# Fitting a helical minibinder to a methyl-accepting transducer domain

A long, exposed helical surface poses an awkward chemical problem. Its isoleucines, leucines and valines lie in a strip, mixed with small residues and bordered by charges. A binder has to shield that strip from water while accommodating its polar neighbors.

The target here is a methyl-accepting transducer domain-containing protein from an Omnitrophica bacterium, possibly just one domain of it.

Target sequence: MEKINKIVEGANLSAKGIQELKDSSKEIGDIVTTITSFVDQTNLLSLNAAIETARAGEAGRGFAVVAEEVRKLPDGSAHAAYRISQLVSKIISEIDKSVNLVISERQ

Starting binder: MEEEIAAIERALARIQERVDDVQDALDDFDDASRSRRGPPRWQRRLARALRRKLAAVNDQIRLLREYLRRIRRRNQ

Computed backbone of the complex, before any changes:
Amino acid sequence: MEKINKIVEGANLSAKGIQELKDSSKEIGDIVTTITSFVDQTNLLSLNAAIETARAGEAGRGFAVVAEEVRKLPDGSAHAAYRISQLVSKIISEIDKSVNLVISERQ
Amino acid sequence: MEEEIAAIERALARIQERVDDVQDALDDFDDASRSRRGPPRWQRRLARALRRKLAAVNDQIRLLREYLRRIRRRNQ
């Protein structure tokens, strides 16, 4: 009786922890979307900076280094953001499978 | 799962590196502008918009790292 109660209690604590991870995974999707959206919005900023720097000629030289670094940001960051999105989706799927398995074991 | 978390952390570090490069360039721009009458209004607006977006990305990276730490603790 005592051993069965401890096993049941351990299983319930594990299920609660996994369910909390599943509940927060929707918030993580929003975080990844925000990071991805930042990379996309930076593309627009880099284009604007490049156009204004070219149009300003001599007056634009002081900002040219910033415009160049902003231009580089999407090239490296877009790939990383895409990879993060794929990996987060995989983690969320694994959590969802774990929740379904734990629920089955309790029934 | 640990393999996926490590891969996400490496990808976040790459984004952080790009953010830091832009921040350094903005800091250099601010320093150079002090020796002049001040930058044109369009440059000030772009620099401000960039700093806001960089701050927002840093906040989101922090939140994702916190989530990854929670996953890591529950899998231990």

The binder has 76 residues and lays two helices along the target. All structures are computed, and each effect on binding is a model's judgment of the interface rather than a measurement. Every mutant is built on and compared with the working design, the best so far, and changes carry forward only where stated.

1. I15->Y is expected to reduce affinity. In the binder's first helix, I15 rests against target S77, A80 and A81. The mutant cannot be placed reliably on the target, so its contacts are unknown. These small target residues may bring the helices too close together for a tyrosine ring.

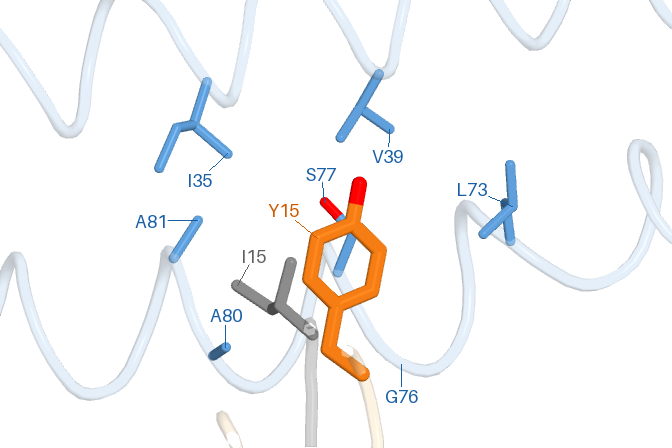
I15->Y near target S77, A80 and A81, with the old side chain gray, the new one orange and target residues blue. The close-ups each come from a single predicted structure, whose polar contacts are dashed; the discussion ignores those that don't recur across predictions.

2. I61->K/L64->M also lowers predicted affinity. On the second helix, binder I61 only grazes target I35, while binder L64 meets target I28. No dependable binding arrangement emerges for the mutant. A lysine charge beside a nonpolar surface could be costly, but the methionine may share the blame.

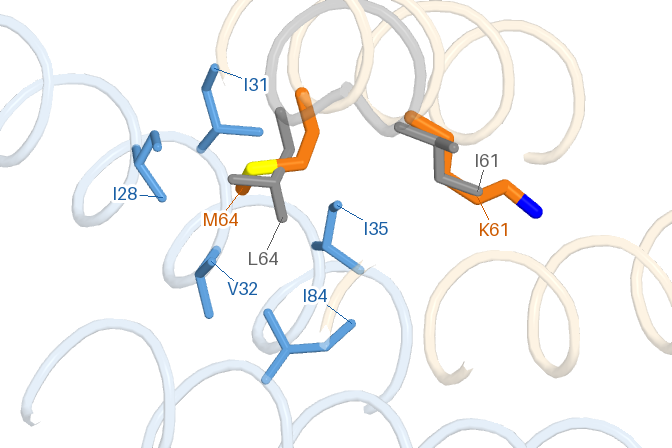
I61->K/L64->M with target I28, I31 and I35.

3. L64->A is expected to enhance affinity greatly. The alanine touches target I31, whereas the leucine touched I28. Binder Y67 gains target E27 and I31, and binder L50 gains target L45, although binder I15 and K53 lose target A81 and L45, respectively. Removing bulk plausibly lets the second helix settle closer. This mutant becomes the working design.

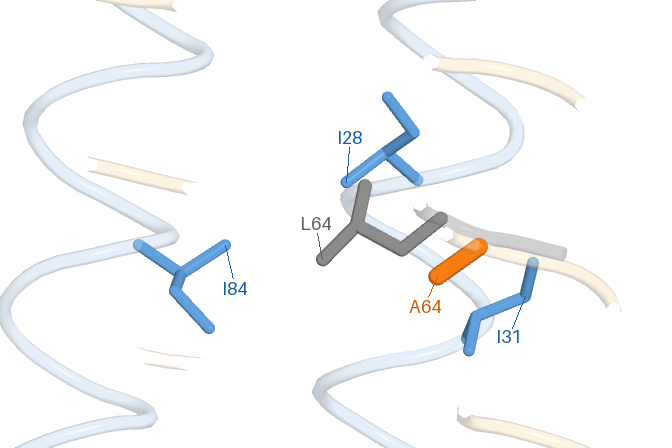
L64->A with target I28, I31 and I84.

4. With I8->M/V22->F, expected affinity falls sharply. Binder I8 lies against target I84 and L87, and binder V22 against target E69 and V70. The mutant's placement is uncertain. Longer or bulkier side chains may keep the first helix from seating, though the two effects cannot be separated.

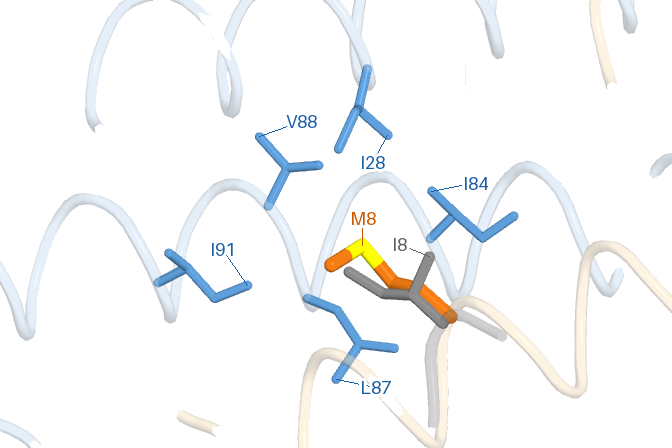
I8->M with target I84, L87 and V88.

5. A49->I/A64->F brings a large predicted loss of affinity. Binder A49 touches target L45 and binder A64 touches target I31, and enlarging both leaves no trustworthy model of the complex. Crowding at position 64 would fit the earlier benefit of alanine, but the isoleucine may also contribute.

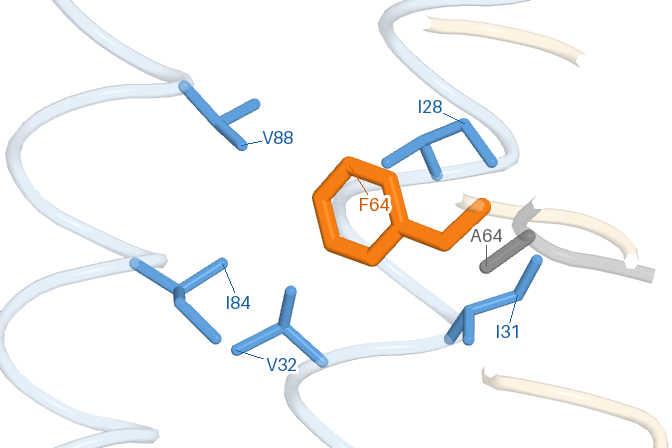
A64->F with target I28, I31 and V32.

6. A7->R/F29->T leaves expected affinity about the same. The arginine keeps alanine's contact with target L87 but approaches the like charge of target R83. Binder F29 covers target G62, F63 and V66, while threonine retains F63 and hydrogen bonds to the G62 backbone. Elsewhere, binder Q43 loses its hydrogen bond to target A59, so gains and losses may cancel.

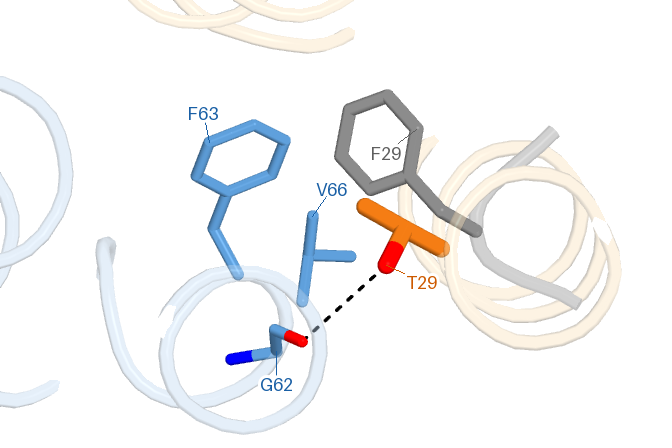
F29->T with target G62, F63 and V66.

7. P39->A/Y67->E makes little difference to predicted affinity. Binder position 39 sits in a loop, with no lasting target contact before or after. Binder Y67 spans target S24, E27, I28 and I31. Glutamate gives up I31 but hydrogen bonds to S24, which perhaps offsets the missing ring.

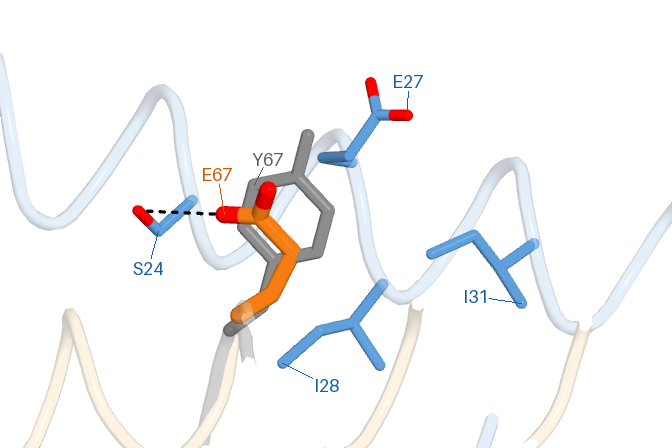
Y67->E with target S24, E27, I28 and I31.

8. Y67->F is expected to preserve affinity. Phenylalanine covers the same target residues as tyrosine, suggesting that the hydroxyl adds little here.

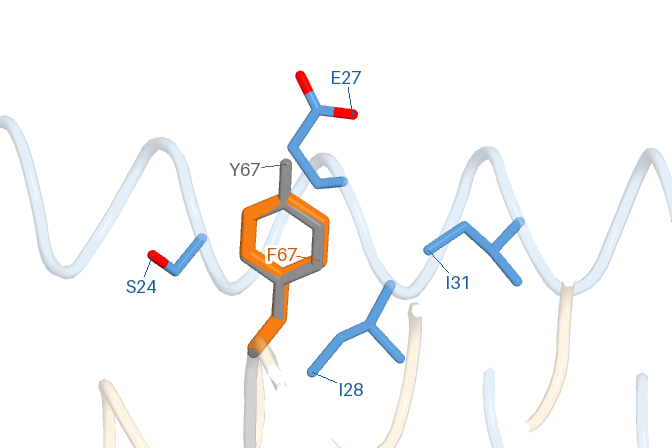
Y67->F with target S24, E27, I28 and I31.

9. E4->L/L46->I is expected to enhance affinity. Binder E4 forms a salt bridge with target K90 but also sits near the negative charge of target E94. Leucine gives up the bridge and a contact with target L87, yet stays against K90 and I91 without the repulsion. On the second helix, binder I46 keeps target A49 and F63 and adds N48. Either charge relief or better packing could explain the gain, and both changes join the working design.

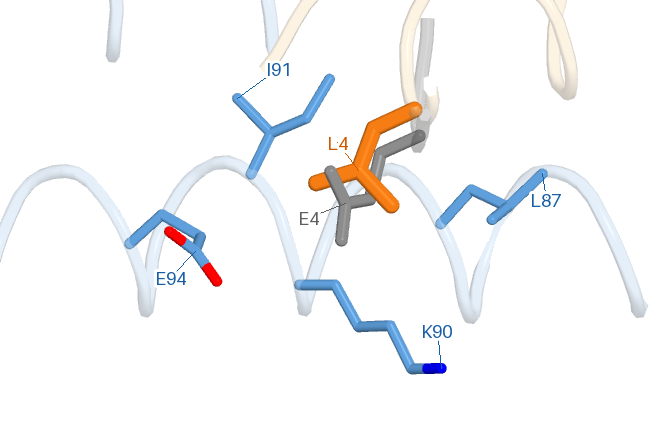
E4->L with target K90, I91 and E94.

10. Predicted affinity rises with P40->T/L50->V. In the binder loop, P40 has no consistent partner, whereas threonine hydrogen bonds to target E52. Binder V50 keeps target L45 and V70 but no longer reaches T42. Binder Q43 also gains contact with target E52. A better anchored loop is one plausible cause and reduced bulk another. Both changes carry forward.

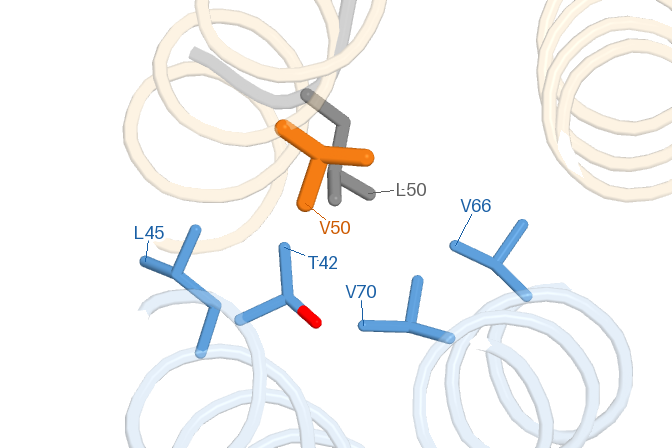
L50->V with target T42, L45 and V70.

11. R36->K/R70->E leaves modelled affinity essentially unchanged. Binder R36, in the loop, lies near the like charge of target R61, while lysine just brushes target E58. Binder position 70 hardly reaches target S24 with either charge. Both sites seem too peripheral to matter much.

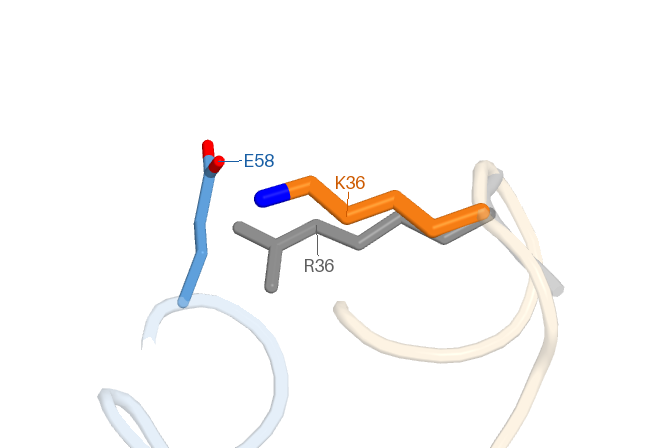
R36->K with target E58.

12. A25->T/Q43->H is expected to reduce affinity. Binder Q43 touches target E52 and F63 and hydrogen bonds to the A59 backbone, but histidine keeps only F63. Binder T25 retains target V65 and V66 while losing E69. The rigid histidine ring may be unable to place a donor where glutamine does, although the threonine could also be responsible.

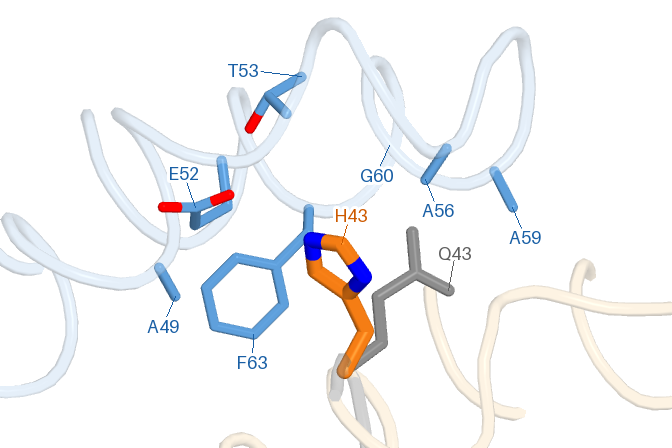
Q43->H with target E52, A59 and F63.

13. With I8->V/L63->I, expected affinity holds steady. The shorter binder V8 loses target I84 but keeps L87, and binder position 63 meets target I31 either way. Similar branched, nonpolar side chains appear to serve about equally well.

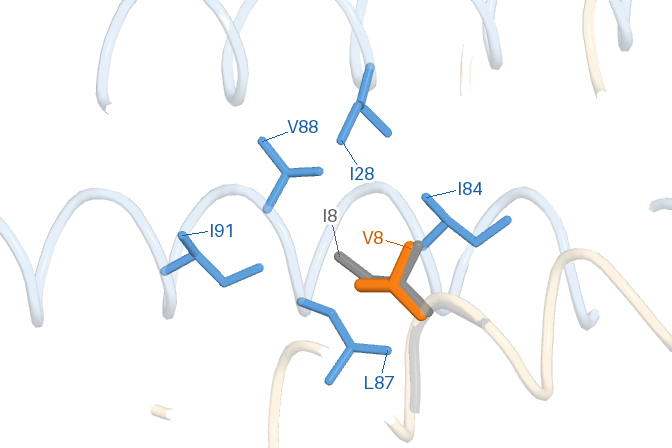
I8->V with target I84, L87 and V88.

14. A64->E is expected to reduce affinity severely. Binder A64 sits against target I31, and the glutamate mutant has no reliable placement. The likely difficulty is forcing a larger, charged side chain into a tight nonpolar space, where it must shed water with little compensation.

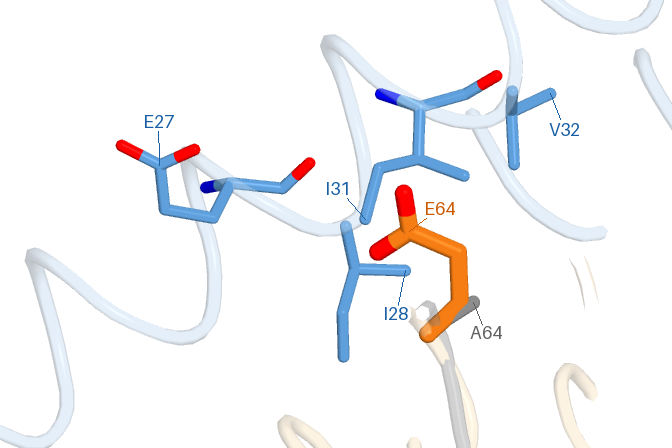
A64->E, laid onto the earlier design's pose, with target E27, I28, I31 and V32.

15. A7->S/Q60->N is roughly neutral for predicted affinity. Serine maintains the contact with target L87. Binder Q60 reaches target I31, T34, I35 and F38, whereas asparagine keeps only the two isoleucines. Binder V57 also loses target F38. The contacts do not explain why these losses cost so little.

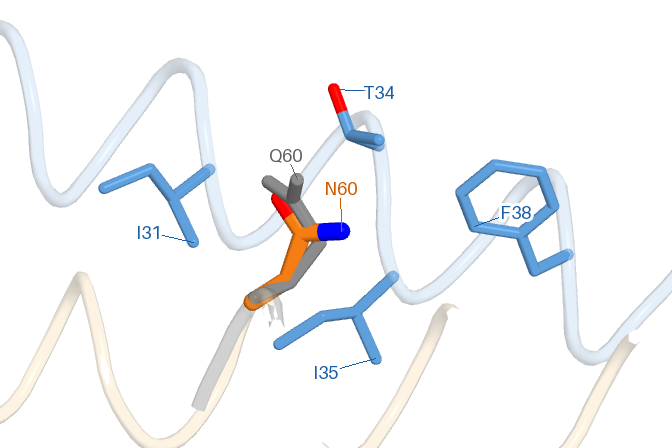
Q60->N with target I31, T34, I35 and F38.

16. I8->A/F29->M causes a steep drop in expected affinity. Binder A8 keeps target L87 and loses I84, while binder M29 keeps target F63 and trades G62 for V66. Binder T40 and Q43 both lose their hold on target E52. Valine at position 8 also lost target I84 without evident harm, so that contact alone is an unlikely explanation. Alanine may bury too little surface, or methionine may shift the loop end.

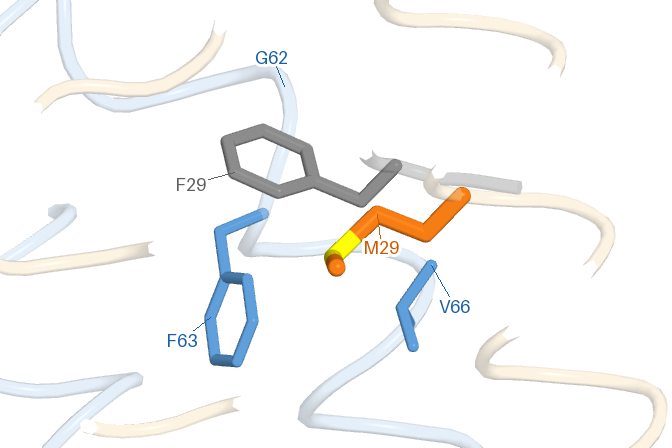
F29->M with target G62, F63 and V66.

The best design overall is mutant 10, which carries E4->L/P40->T/L46->I/L50->V/L64->A. Its interface is modelled with confidence, and it is expected to bind far more strongly than the starting binder.

Final binder: MEELIAAIERALARIQERVDDVQDALDDFDDASRSRRGPTRWQRRIARAVRRKLAAVNDQIRLAREYLRRIRRRNQ

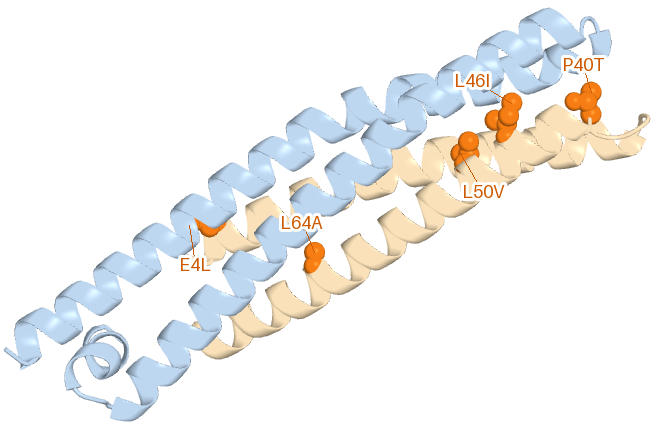
The final complex, with the target pale blue, the binder pale orange and side chains that differ from the start as orange spheres.

The predictions favor two closely seated helices with compact nonpolar side chains. The clearest preference is for alanine at binder position 64, against target I31. Leucine is much poorer there, as is glutamate. Along the first helix, binder I8, I15 and V22 follow the target surface from L87 to E69. Position 8 also accepts valine, while mutants with longer or aromatic residues at these sites fare worse.

The favored design also places binder L4 against target K90 and I91, binder I46 against target A49 and F63, and binder V50 against target L45 and V70. Near the loop, it uses hydrogen bond donors, with binder T40 reaching target E52 and binder Q43 reaching the target A59 backbone. The evidence for all of these comes from paired changes, so their individual value remains uncertain.

Binder positions 7, 36, 39, 60, 63, 67 and 70 tolerate the substitutions tried, even where contacts are lost. What the predictions chiefly discourage is extra bulk or buried charge where the helices approach most closely.